The target was a NIF system FeS cluster assembly NifU N-terminal domain-containing protein from Holophagaceae.

Target sequence: MLPSSIGFRLVPGNFSPMKGADLHGRAQEGGCGHALDLWLKVEDGRVAAGSYTTDGCESFVICGSLVAHLVRGRTLQEAAAMDVEDVLEALGDGDDASYHSAELAVDALRDALANPWPAPGPRP

Starting antibody Fv, numbered sequentially along each chain: VH: EVQLQQSGAELVRPGASVKLSCTASGFTKTYGIVHWVKQRPEQGLEWIGRIYGRRGTTRYAPKFQDKATITADTSSNTAYLQLSSLTSEDTAVYYCTRGSLETFLPLNYWGQGTTLTVSS VL: DIQMTQTTSSLSASLGDRVTISCRASQDIGDRLNWYQQKPDGTVKLLIYYADNLASGVPSRFSGSGSGTDYSLTISNLEQEDIATYFCQQDLSKSRTFGGGTKLEIK

Here is the predicted structure of the unmutated complex.
Amino acid sequence: MLPSSIGFRLVPGNFSPMKGADLHGRAQEGGCGHALDLWLKVEDGRVAAGSYTTDGCESFVICGSLVAHLVRGRTLQEAAAMDVEDVLEALGDGDDASYHSAELAVDALRDALANPWPAPGPRP
Amino acid sequence: EVQLQQSGAELVRPGASVKLSCTASGFTKTYGIVHWVKQRPEQGLEWIGRIYGRRGTTRYAPKFQDKATITADTSSNTAYLQLSSLTSEDTAVYYCTRGSLETFLPLNYWGQGTTLTVSS
Amino acid sequence: DIQMTQTTSSLSASLGDRVTISCRASQDIGDRLNWYQQKPDGTVKLLIYYADNLASGVPSRFSGSGSGTDYSLTISNLEQEDIATYFCQQDLSKSRTFGGGTKLEIK
């Protein structure tokens, strides 16, 4: 059973690929490290929804969920300005392990924003 | 036992500077994010800024950018708030606060507050 | 900066009452809203985080609700120890802001 404080950062349906996402990014640690994927839905120039997946440990799950949640409501420019310390502040504290997990999540976000090419599909 | 212990009350003259301290103990991690909050008598809480002790990086509310300087000494697990060019408007109680990764709670540890009085 | 407004600055109620304290943000803050209690001796305590999550050790008579720009703290079955000032605070922006506070007194 998850502690109640963790539950708000693990939004139901948030831990999955996003069907119909507008943006997708991925970050992976060097070597054989863990990876994190982030999907964003964009409406009227703002992030409407985010989801993520990771094969990493609990800290990567928490940071991925948190970034996917924190970007909601931000313009793409505001989302691009999000940094590791924004994630650490929302998490409540930071150490080397948390910093590393937050870096991966932020890197995935930046990858998503740098590659605005959605999956090919019919145009209206 | 997790604690944020703040320095004692200060009485200073207008125009001077003061440096308040906040020492963390009982935390499992030494490089946290420490926030400072101001409360004037019968007024609300005002966020001043914060420091990430590991890197020394700070952020300030716009109102406090020219008033406050936040620093940290990681060897003593202590954060500092320096206030300059003091006026009567700086008379307030100053709190330090931080969260904890163990509980994943924002700003759930608060110091006892330090009363600063700027005498006329 | 995101402005946080608590329009009720003070509130009187009787023991056992149910009271609701309101907080409004100047923009959608996506449930990034915390509630704090400040006792008369100055002690500050986190009550509610992310709009409706009860912090550890906080009595179940406290609850949070709301979304978007409008949030509320509800205290059911008011007790003497609930005499305090209650502040909301947003966590969306880099510059945190607090509401002006609602001082709760018991008749």

Every structure and binding effect described here came from computational prediction, and none was measured.

The first mutant was light-chain R32Y/L54H. R32 had rested against target L70 and hydrogen-bonded to its backbone, while L54 had no lasting contact. Predicted affinity rose sharply, and this became the running best. Y32 lay against target I6 and L70 and hydrogen-bonded to H69, while H54 stayed clear. A ring with a hydroxyl plausibly suited this partly greasy, partly polar patch, though the edits were not tested separately.

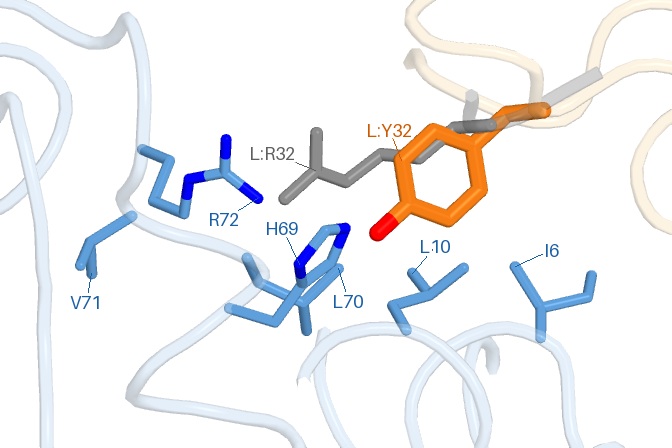
Light-chain R32Y near target I6, H69 and L70, with the old side chain gray, the new one orange and the target's residues blue. Only one of the repeated predictions is pictured each time, with dashes for its possible hydrogen bonds; the description keeps to bonds found in a majority of the models.

Next came heavy-chain R55P/E102N. R55 had leaned on target Y99, and E102 had no regular partner. The mutant came out far behind the running best in the prediction. It could not be placed on the target with confidence, so there were no contacts to interpret. Proline may have distorted CDR-H2, but either edit could have been responsible.

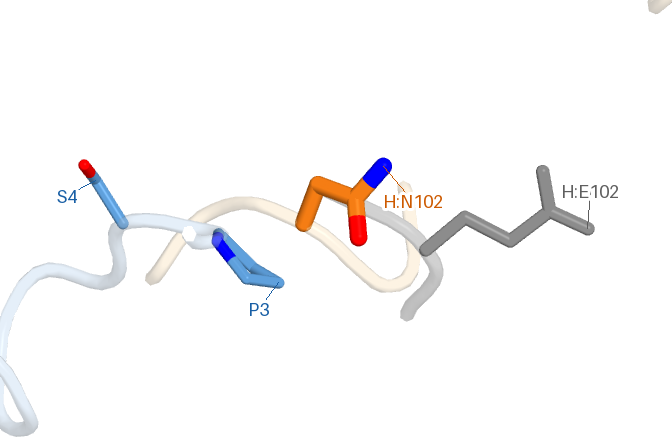
Heavy-chain E102N, laid onto the earlier pose, with target P3 and S4.

Light-chain K94S replaced a lysine that, in the running best, formed a salt bridge with target D86. Computed binding went down steeply. Serine only grazed D86, and heavy-chain I33 lost a backbone hydrogen bond to target D93. This acidic spot probably needed the reach and positive charge of lysine.

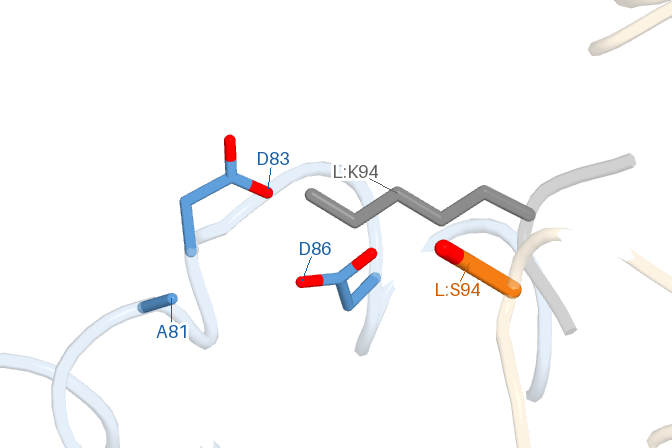
Light-chain K94S with target A81, D83 and D86.

Light-chain Y50N changed a CDR-L2 tyrosine that had sat against target I6. The mutant was predicted to bind more weakly. Asparagine just brushed target H69, which suggested that a short polar side chain could not replace the ring's broad contact surface.

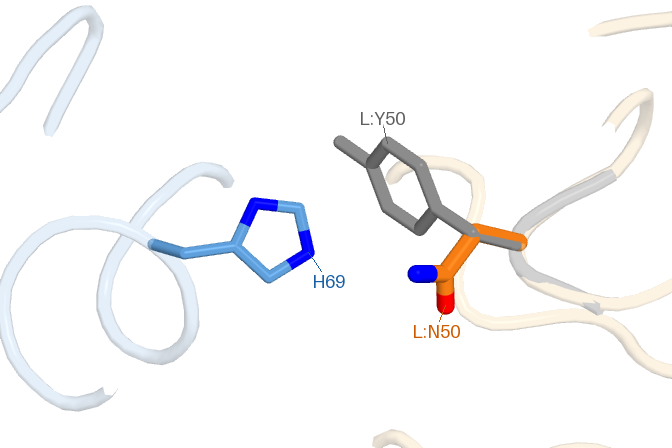
Light-chain Y50N and target H69, with the old binder laid onto the new pose.

In heavy-chain Y31E/F104S, the tyrosine had only skimmed target G94, whereas the phenylalanine had nestled among target P3, I62 and L91. Predicted affinity stayed about level, and the running best was kept. The binder shifted, leaving S104 in faint contact with target L66, L70 and A90. E31 settled against target G94 and D95, with a hydrogen bond between its backbone and that of G94. Gains there may have offset the lost ring.

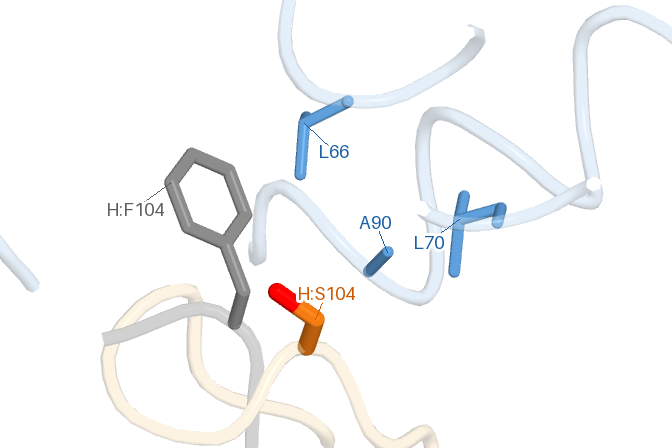
Heavy-chain F104S with target L66, L70 and A90, the old binder laid onto the new pose.

Heavy-chain I33L/F104A paired another edit of that phenylalanine with one at I33, which had touched target L88, E89 and D93 and made a backbone hydrogen bond to D93. In the prediction it scored far below the running best. The pose moved, L33 kept only L88 and E89, and A104 made glancing contacts. Heavy-chain G99 and L101 also lost their hold on the target's G92–G94 loop. Perhaps nothing made up for the missing ring this time, though the leucine may have done its own harm.

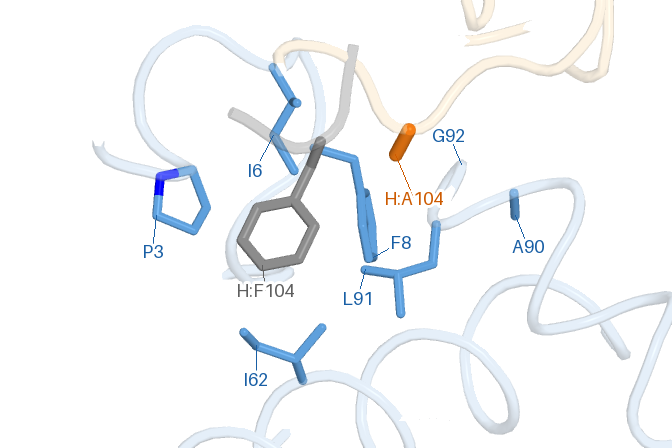
Heavy-chain F104A with target F8, I62, A90 and L91.

Another mutant combined heavy-chain F104W with light-chain Y32R, swapping the ring beside target P3, I62 and L91 and the tyrosine that met target I6, H69 and L70. Computed binding went down. In a shifted pose, W104 retained I62 and L91. R32 hydrogen-bonded to the backbone of H69 and L70 but sat close to the positive charge of target R74. Repulsion there would fit the first mutant's result, although the bulkier tryptophan could also have mattered.

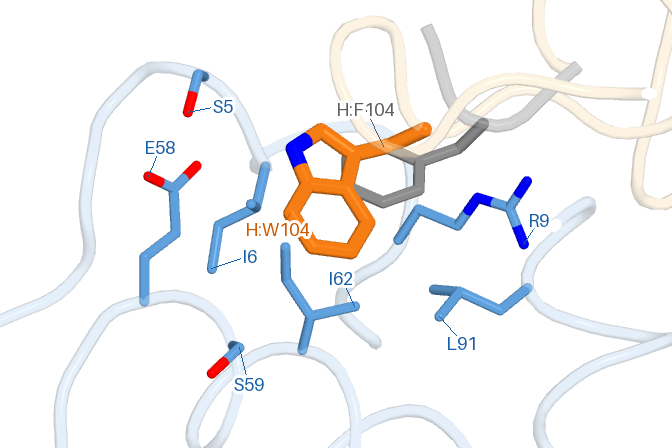
Heavy-chain F104W with target I6, R9, I62 and L91.

Light-chain L92I altered a CDR-L3 leucine that had made only slight contact with target R74. It came out behind in the prediction. I92 gained a backbone hydrogen bond to R74 and a contact with target E78, so the local contacts did not explain the loss. The binder also moved, separating heavy-chain I33 from target D93 and costing heavy-chain R50 its packing against target E89.

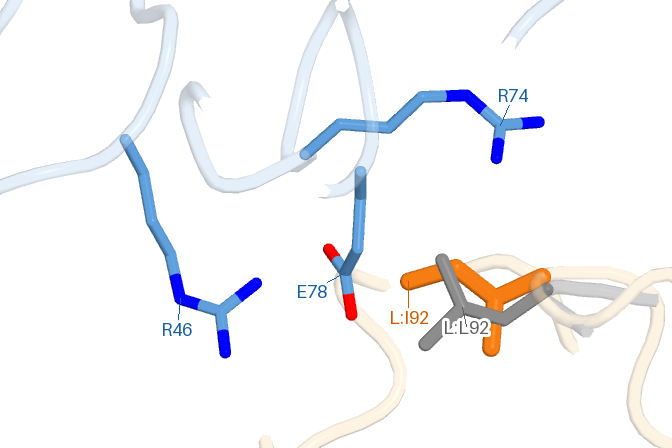
Light-chain L92I with target R46, R74 and E78, the old binder laid onto the new pose.

Heavy-chain G32K/F104Y edited a glycine lying at the edge of target D93 and G94, along with the phenylalanine at target P3, I62 and L91. Predicted affinity fell a long way. No reliable pose emerged. Lysine might have crowded a spot where only glycine fitted, or the added hydroxyl might have suited the greasy patch poorly.

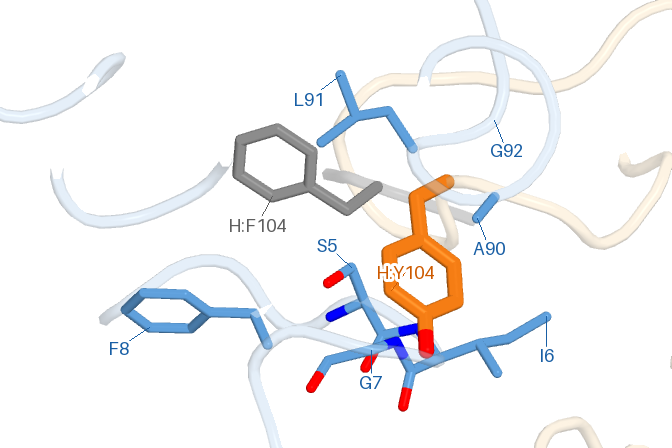
Heavy-chain F104Y, laid onto the earlier pose, with target I6, F8, A90 and L91.

Heavy-chain S100H was then tried with light-chain Y50T. The serine had lightly touched target L91, G92 and D93, and the tyrosine had rested on target I6. The pair was predicted to bind much more weakly. The binder shifted, H100 scarcely reached target A90, and T50 had no consistent contact. Heavy-chain G99 lost its backbone hydrogen bond to target G92. Removing the tyrosine probably hurt, as it had with asparagine, and the larger histidine may have added to the damage.

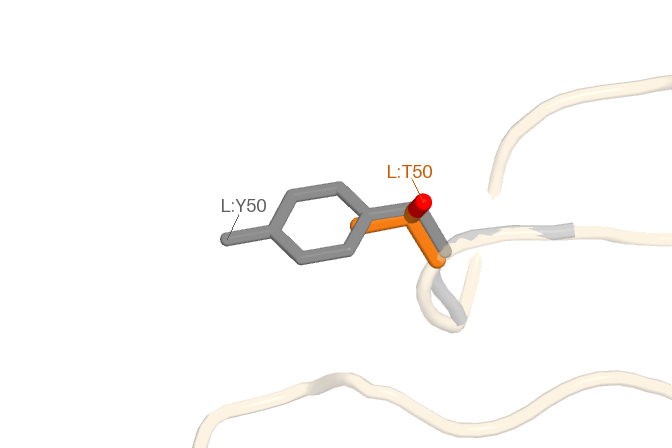
Light-chain Y50T, with the old binder laid onto the new pose and no target residue near enough to draw.

Heavy-chain T103I changed a CDR-H3 threonine that had no steady partner on the target. Computed binding dropped heavily. Isoleucine did reach target L10, L66 and L91, but the pose changed, and heavy-chain I33 and Y52 let go of target D93 and G94. The contacts gave no clear reason for so large a loss, and they showed that added hydrophobic packing was no guarantee of a gain.

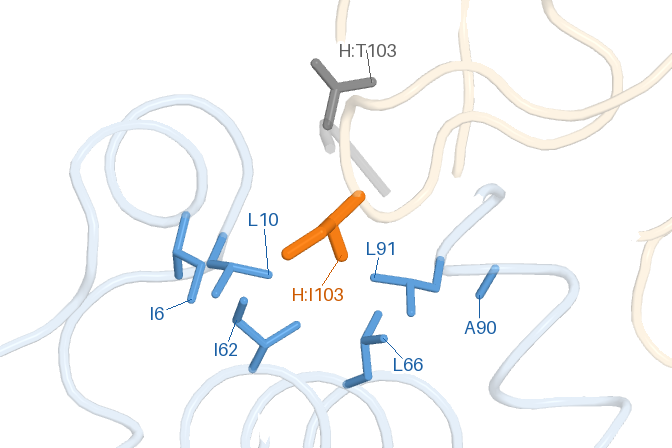
Heavy-chain T103I with target L10, L66 and L91, the old binder laid onto the new pose.

Heavy-chain T57R replaced a threonine that had hydrogen-bonded to target E85. Its predicted binding scored far below that of the running best. The model found no trustworthy pose. Arginine can pair with glutamate, but heavy-chain R50 already did so in the starting design, and another long, positive side chain may have been too much for the site.

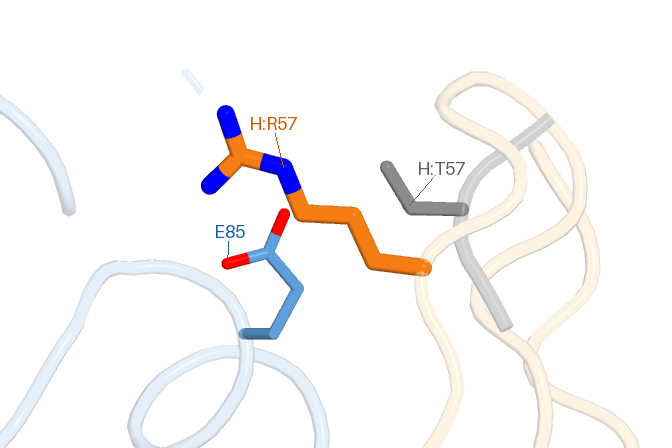
Heavy-chain T57R with target E85.

Heavy-chain P106A edited a CDR-H3 proline that had stood clear of the target. The mutant came out ahead in the prediction and became the running best. Alanine stayed clear too, but the pose shifted and heavy-chain L101 now lay against target L10, I62 and L66. Removing proline's backbone constraint may have let the loop settle into that hydrophobic patch. Heavy-chain I33 and Y52 lost their contacts with target D93 and G94, so those losses alone were unlikely to explain the earlier setbacks.

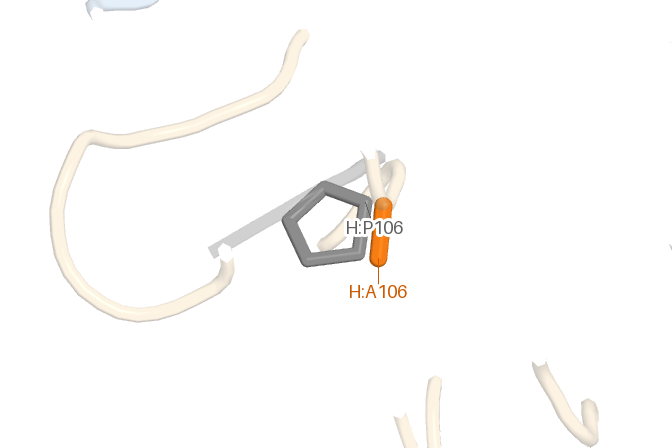
Heavy-chain P106A, with the old binder laid onto the new pose and no target residue near enough to draw.

On that background came heavy-chain E102P with light-chain L92F. E102 had grazed target I6 and L10, while L92 now lay against target R74 and made a backbone hydrogen bond to it. Predicted affinity rose, and both edits joined the running best. P102 just brushed L10, and F92 kept both R74 contacts while adding target E78. Elsewhere, heavy-chain H35 gained a hydrogen bond to target E89 as heavy-chain R50 and R59 lost their salt bridges to it. Isoleucine had also reached E78, so any benefit may have come from the ring's flat shape or from proline steadying the loop.

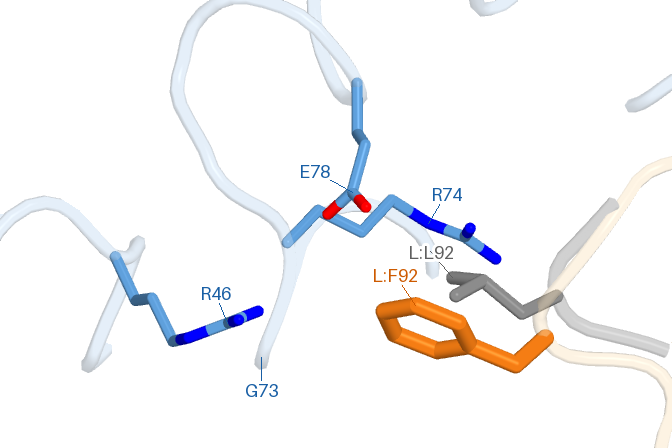
Light-chain L92F with target R46, G73, R74 and E78.

That mutant was the best overall, carrying heavy-chain E102P/P106A and light-chain R32Y/L54H/L92F. It was predicted to bind much more tightly than the starting design, with a confidently modelled interface.

Final design: VH: EVQLQQSGAELVRPGASVKLSCTASGFTKTYGIVHWVKQRPEQGLEWIGRIYGRRGTTRYAPKFQDKATITADTSSNTAYLQLSSLTSEDTAVYYCTRGSLPTFLALNYWGQGTTLTVSS VL: DIQMTQTTSSLSASLGDRVTISCRASQDIGDYLNWYQQKPDGTVKLLIYYADNHASGVPSRFSGSGSGTDYSLTISNLEQEDIATYFCQQDFSKSRTFGGGTKLEIK

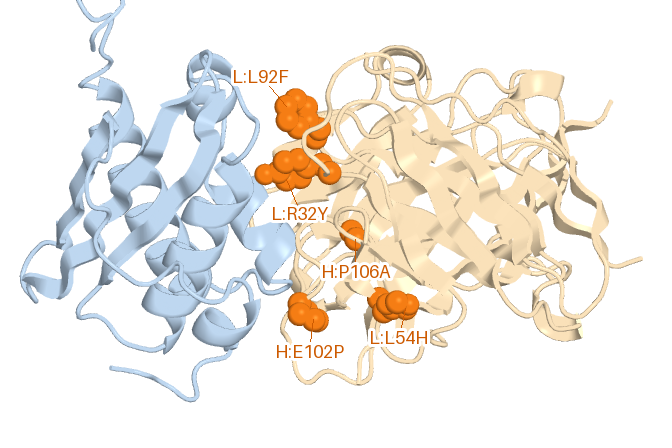
The final complex, with the target pale blue, the binder pale orange and the side chains that differ from the start as orange spheres.

Taken together, the predictions favored positive charge facing the target's acidic residues. Light-chain K94 and heavy-chain R59 paired with target D83 and D86, heavy-chain R50 with E85, light-chain R96 with E89, and heavy-chain R54 with D96. Among these positions only K94 was tested, and the small, hydrogen-bonding heavy-chain T57 was preferred to another arginine.

The target's hydrophobic surface, including I6, L10, I62, L66, L70 and L91, was covered by heavy-chain L101, F104 and L105, apparently helped by alanine at heavy-chain 106. Heavy-chain I33 and Y52 covered target L88. Along target H69 to E78, the predictions favored light-chain aromatics: tyrosine at 50 and, with less certainty, tyrosine at 32 and phenylalanine at 92.

They argued against serine at light-chain 94, small polar residues at light-chain 50, isoleucine at light-chain 92 or heavy-chain 103, and probably positive charge beside target R74.